# A nanobody against a phage RyR domain protein

The surface covered by our nanobody was mostly helical, with hydrophobic leucines and phenylalanines lying among glutamates, a lysine and neutral polar side chains. It belonged to the RyR domain containing protein of Olleya phage Harreka_1, and the sequence here may represent just one domain.

Target: MEKLEQIAKTCHAVHRAYCLQAGIKTQPEWDEVKTEHKLTVFSTIEKILSGEIKTQAQSHKNFVSFKKSNGWEYGVNYSVDLKTNPRLVENFEHLHLEDRIKESVFLECVKSFIN

Starting nanobody: QVQLVESGGGPVEAGGSLRLSCAASGRTSSIYLMAWFRQAPGKEREFLSVLYRGVSTGSIADSVKGRFTMSRDPAKITVYLQMNGLKPEDTAVYYCAATRSDNFGFFSDPSTYDDWGQGTQVTVSS

Folding the sequences together gives this model.
Amino acid sequence: MEKLEQIAKTCHAVHRAYCLQAGIKTQPEWDEVKTEHKLTVFSTIEKILSGEIKTQAQSHKNFVSFKKSNGWEYGVNYSVDLKTNPRLVENFEHLHLEDRIKESVFLECVKSFIN
Amino acid sequence: QVQLVESGGGPVEAGGSLRLSCAASGRTSSIYLMAWFRQAPGKEREFLSVLYRGVSTGSIADSVKGRFTMSRDPAKITVYLQMNGLKPEDTAVYYCAATRSDNFGFFSDPSTYDDWGQGTQVTVSS
Repeated sequence: MEKLEQIAKTCHAVHRAYCLQAGIKTQPEWDEVKTEHKLTVFSTIEKILSGEIKTQAQSHKNFVSFKKSNGWEYGVNYSVDLKTNPRLVENFEHLHLEDRIKESVFLECVKSFIN
Repeated sequence: QVQLVESGGGPVEAGGSLRLSCAASGRTSSIYLMAWFRQAPGKEREFLSVLYRGVSTGSIADSVKGRFTMSRDPAKITVYLQMNGLKPEDTAVYYCAATRSDNFGFFSDPSTYDDWGQGTQVTVSS
């Protein structure tokens, strides 16, 4: 029950630590994360634990699908007002290396809780 | 279908506290989110809080942050809204809502929610 919340906090912290070390802009500490993002994290974790998401490509496809269904589109610049995000490329392989690594770090952290 | 039943409303003096409960029944395994809204006379429904399934503590709207908290009984499909420091402007019908959709960008929009309780009246006297 609370396991989902514990996984979210843990993997968020690991992902954040990577981003900070790599000089990549990232989310604040978990308690300061906005509601929409928290809900997305919980949903993604459930899909990884169930086996619906197994690979980086599947994880990225899920992220893109989720954002598009919530009104976001690809844009060169990140903008909340315009709902644009440069990470909304169709293929995982088209992401910049740093974005590929941070997505992989999160995915592998969550997968470590699968038994 | 999911059935939602709120309870715990009633009259309360300003500064007082109430805990609202929402019991869910039916196809509860399909619920992604549960939320609390309220509607004062002549006003639109106002989002108060939301809880993702399998999580014990909900996110709270800024307007009531610090006074209200949302939680869940881990043993059952029951969510709570703890309301402290109540004011006359908190007088409203309080609704529990649930959605089976994973469309989370619109969690504060009443149209996101598939199932609604009948509501419970909270009346805060000065």

All structures and shifts in binding came from computation, not experiment. Numbering runs sequentially along each chain, without an antibody scheme. Each design was built from and compared with the best so far, which I will call the template.

## The aromatic residues and their neighbours in CDR2 and CDR3

We began with Y52N/F106P, which was predicted to bind far worse than the starting nanobody. In CDR2, Y52 had rested against target L4, L39, F42, S43 and E46, hydrogen bonding to the last, while F106 in CDR3 had met target N70. The variant could not be placed reliably. Asparagine was probably too small to cover the tyrosine's patch, although the proline may also have contributed.

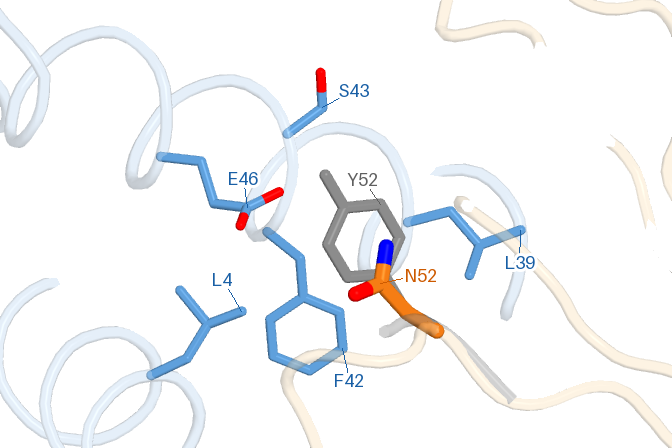
Y52N overlaid on the template pose near target L4, L39, F42, S43 and E46, with the old side chain gray, the new one orange and target residues blue. The close-ups each come from a single predicted structure, whose polar contacts are dashed; only those that persist from model to model count as bonds in the text.

G54N/F104D was strongly disfavored by the calculation. G54 had only grazed the target, but F104 had nestled against target L39, S43 and F66, with a backbone hydrogen bond to N70. No dependable pose emerged, so I can only infer that a carboxylate suited this largely hydrophobic spot poorly.

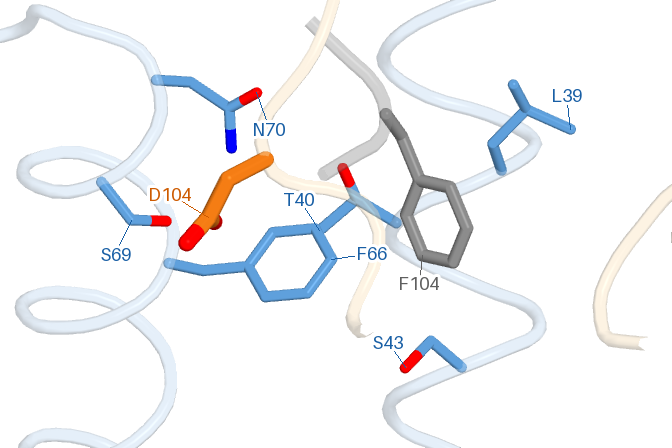
F104D overlaid on the template pose near target L39, S43, F66 and N70.

Next, R53K/G54A ranked far worse. R53 had formed a salt bridge with target E46, which the lysine scarcely reached, and the alanine made only glancing contacts. Nearby, binder S56 switched its hydrogen bonding from target E5 to E2, and binder T57 picked up E5. Keeping the positive charge did not keep the bridge, perhaps because it needed arginine's reach and broad tip.

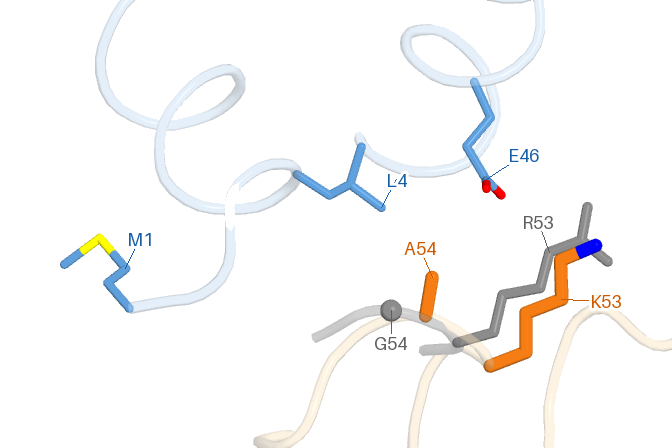
R53K and G54A beside target M1, L4 and E46.

The pair N103H/F107T was predicted to weaken binding greatly. Histidine gained a hydrogen bond to target S65. Threonine hydrogen bonded to target E36 but gave up the phenylalanine's contact with T35. Elsewhere, the hydrogen bonds from binder S56 to target E5 and from binder G105 to target N70 disappeared. The new polar contacts apparently could not repay these losses.

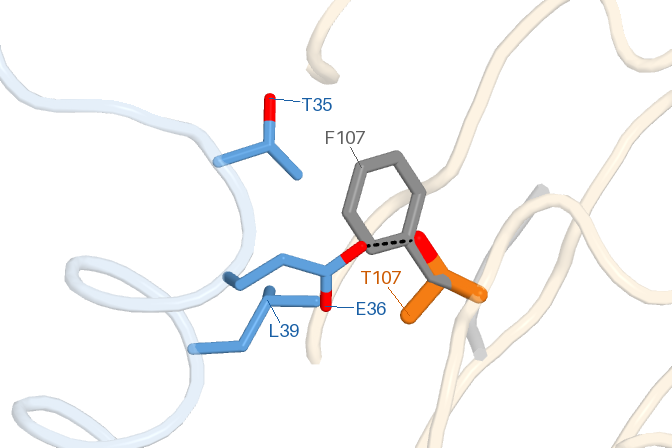
F107T beside target T35, E36 and L39.

With F104D/F107Q, the design was far inferior by the score. The two rings had shared target L39, with F104 extending toward target F66 and F107 toward target T35 and E36. The variant found no convincing placement, plausibly because polar side chains stripped CDR3 of much of its hydrophobic contact.

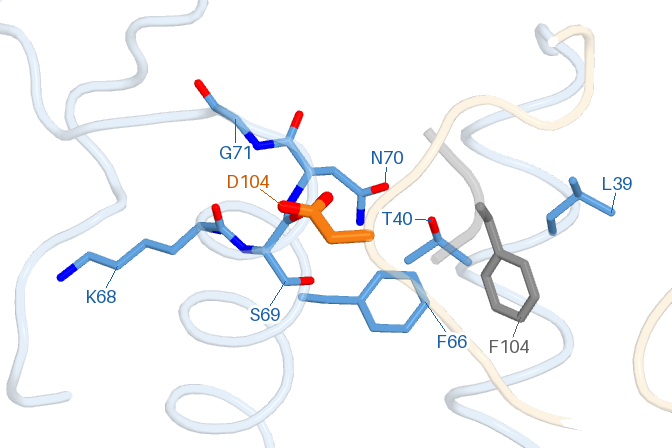
F104D superimposed on the template pose, with target L39, T40, F66 and N70.

F104S/F106T ranked far below the template. The serine merely skimmed target L39, T40 and F66, the threonine hardly reached target N70, and binder S56 lost its hydrogen bond to target E5. No charge had been introduced this time, which suggested that losing aromatic bulk was costly in itself.

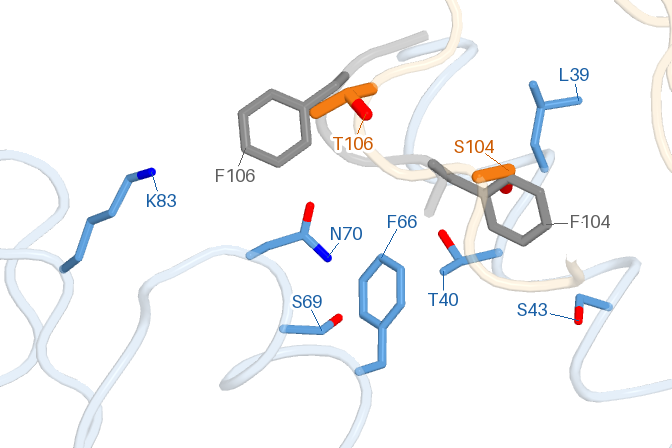
F104S and F106T near target L39, S43, F66 and N70.

The calculation heavily disfavored Y52M/F104Q. Both original rings had leaned on target L39 and S43, from different loops, and without them the pose was uncertain. Methionine and glutamine are fairly long, but their flexible chains presumably made poor substitutes for flat rings.

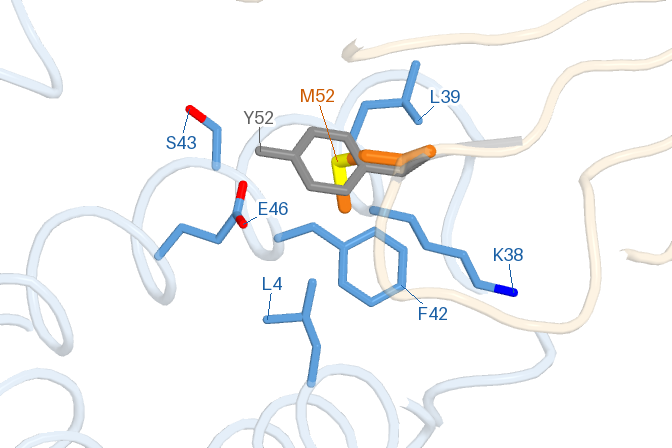
Y52M overlaid on the template pose near target L4, L39, F42 and E46.

## Around target E46 and K47

D102G/F107L was predicted to bind worse. Glycine gave up the salt bridge to target K47 and made a backbone hydrogen bond to S43. Leucine kept target E36 and L39 but lost T35, while binder L33 and Y52 slipped off target L39. The penalty was milder than in the earlier designs that changed F107, possibly because leucine stayed hydrophobic, though the partner mutations differed.

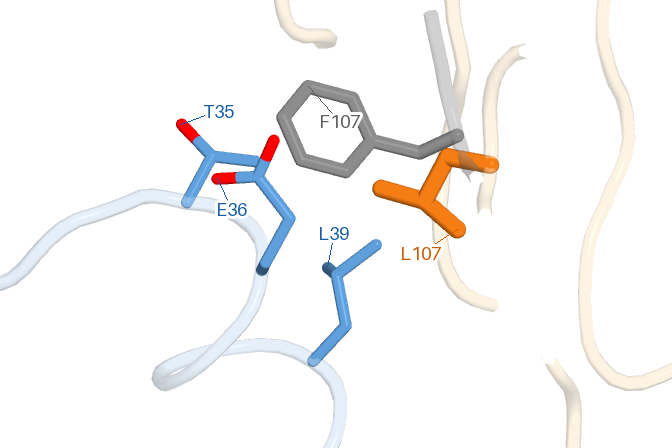
F107L beside target T35, E36 and L39.

S56G/D102V ranked about level with the template, which was retained. Glycine lost the hydrogen bond to target E5. Valine surrendered the salt bridge but lay against target S43 and K47, with a backbone hydrogen bond to S43, and binder N103 now hydrogen bonded to K47. Gains and losses seemed to cancel, so this salt bridge looked replaceable.

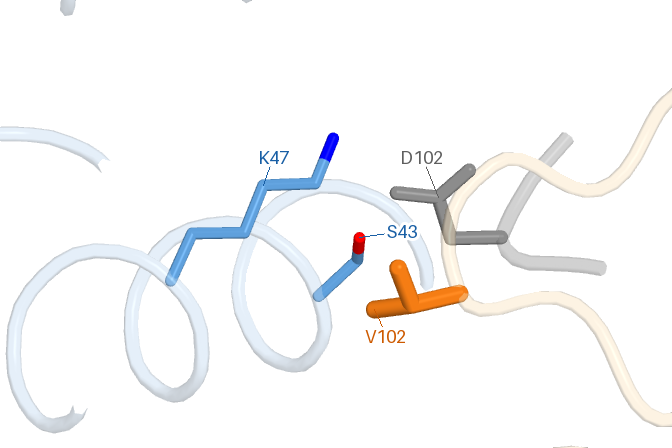
D102V near target S43 and K47, with the old binder overlaid on the new pose.

For R53H/N103L, predicted binding was much weaker. Histidine made no lasting target contact where arginine had paired with target E46, and leucine only brushed target S69. The nanobody shifted, and its V55 and S56 lost their contacts with target E5. Again a large drop accompanied loss of the E46 bridge, although the leucine could have shared the blame.

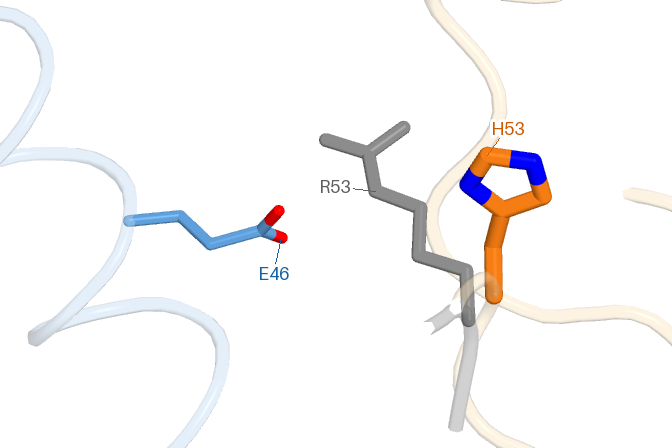
R53H beside target E46.

## The target's N terminus and the helix from S65 to N70

G54L/N103T was predicted to strengthen binding and became the template. Both original residues had made only faint contact. Now leucine settled against target L4, while threonine met target S65 and F66, hydrogen bonded to K47 and made a backbone hydrogen bond to S69. Binder V55 and S56 moved from target E5 to E2, and binder G105 lost its bond to target N70. Threonine's hydroxyl and methyl groups seemed well matched to this mixed surface, but either mutation could have driven the gain.

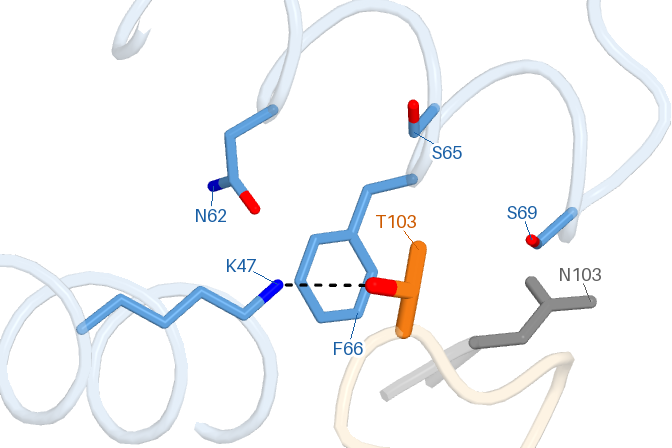
N103T near target K47, S65, F66 and S69, with the old binder overlaid on the new pose.

On that template, L54F/F106P was superior by the score, and both mutations were carried forward. The new ring at 54 lay against target E2 and E46 instead of L4. F106 had by then been touching target E36, with a backbone hydrogen bond to N70, whereas proline simply rested against N70. Binder V50 gained contact with target L39, and binder S59 and F104 gained hydrogen bonds to target T35 and N70 respectively, although binder V55 left target E2 and L4. Proline may have steadied CDR3. Its acceptance here also pointed to Y52N as the likelier problem in our first design.

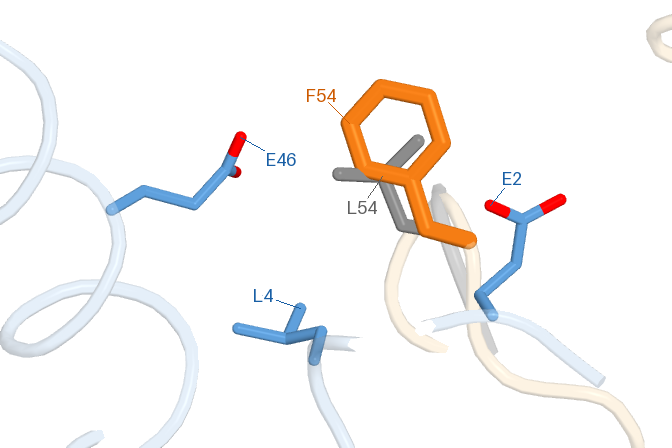
L54F beside target E2, L4 and E46.

V55R/G105S ranked far worse than this new template. V55 had sat against target F42, and G105 had lightly touched target S69 and N70. With no trustworthy pose, the cause remained open: arginine may have crowded a hydrophobic site, or serine may have disturbed a turn that needed glycine.

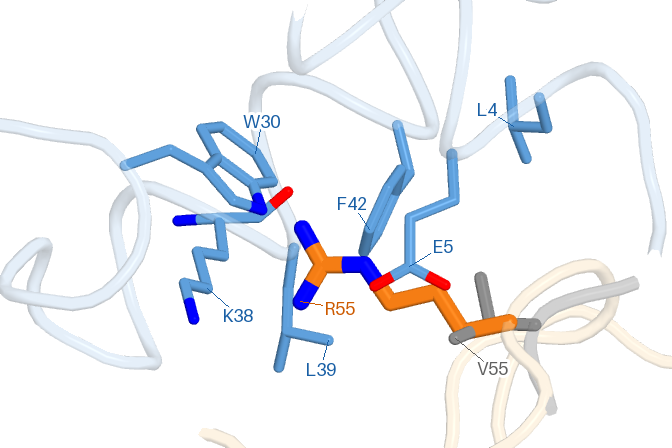
V55R overlaid on the template pose near target L4, E5, L39 and F42.

Much poorer binding was predicted for R53V/P106L. Valine could not reproduce the salt bridge to target E46, and leucine replaced the compact proline beside target N70. The complex could not be modelled with confidence, but the outcome matched the other designs that removed R53.

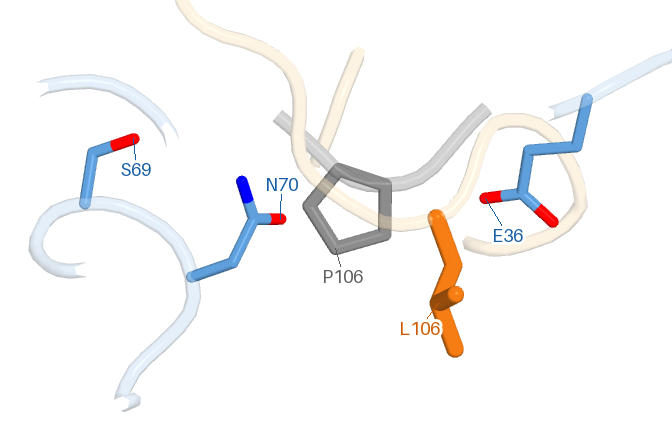
P106L near target E36, S69 and N70.

## The rings facing target E2 and L39

F54N/F104D was sharply disfavored by the calculation. It removed one ring from target E2 and E46 and another from target L39, S43 and F66. As with every design carrying F104D, the placement was unreliable, consistent with a cost for burying charge there.

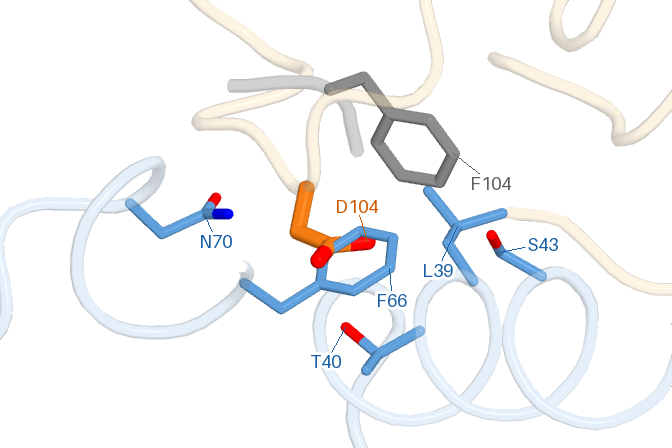
F104D laid over the template pose among target L39, T40, S43, F66 and N70.

F54G/F107Y proved far inferior by the score. Glycine left only slight contact with target E2 and L4, and binder T103 lost its backbone hydrogen bond to target S69. Tyrosine preserved the contacts with target T35, E36 and L39. That made the missing ring at 54 the more obvious suspect, though a penalty for the added hydroxyl could not be excluded.

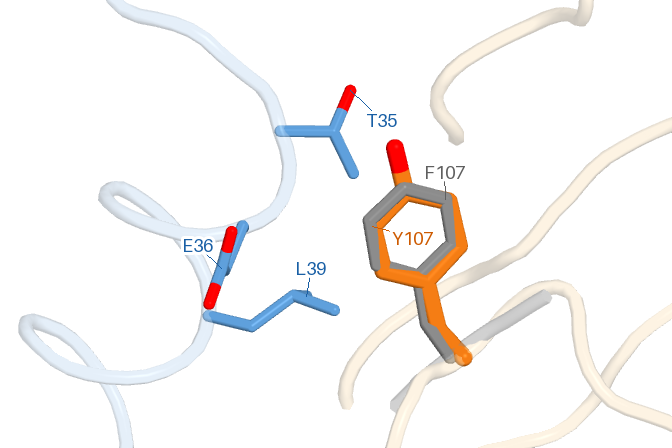
F107Y beside target T35, E36 and L39.

## The whole interface

The best design overall carried G54F/N103T/F106P relative to the start. It ranked far better than the starting nanobody, and its interface was predicted with confidence.

Final nanobody: QVQLVESGGGPVEAGGSLRLSCAASGRTSSIYLMAWFRQAPGKEREFLSVLYRFVSTGSIADSVKGRFTMSRDPAKITVYLQMNGLKPEDTAVYYCAATRSDTFGPFSDPSTYDDWGQGTQVTVSS

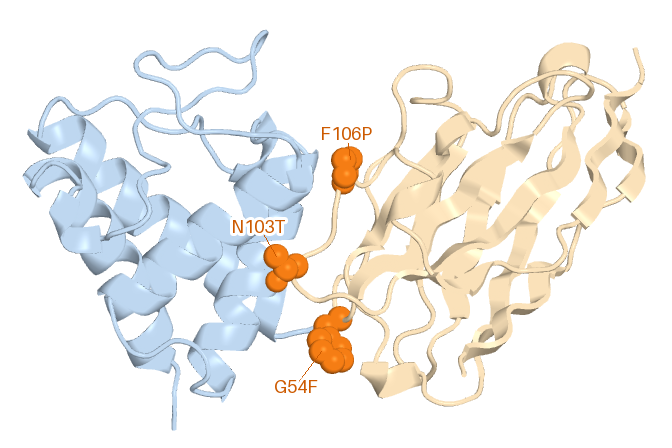
The final complex, with the target pale blue, the binder pale orange and side chains that differ from the start as orange spheres.

So what did this target want? The predictions favored an aromatic core: binder Y52 against target L4, F42, S43 and E46, binder F104 against target L39, S43 and F66, and binder F107 against target T35, E36 and L39. They also favored arginine at 53 to pair with target E46, whereas the salt bridge from binder D102 appeared negotiable.

Around that core, they preferred a large hydrophobic residue at 54, threonine at 103 and, alongside F54, proline at 106, with V55 and G105 left in place. Because mutations always came in pairs, each preference remained an inference. The calculations argued against small or polar replacements for the core rings, especially aspartate at 104, and against giving up R53, even for lysine.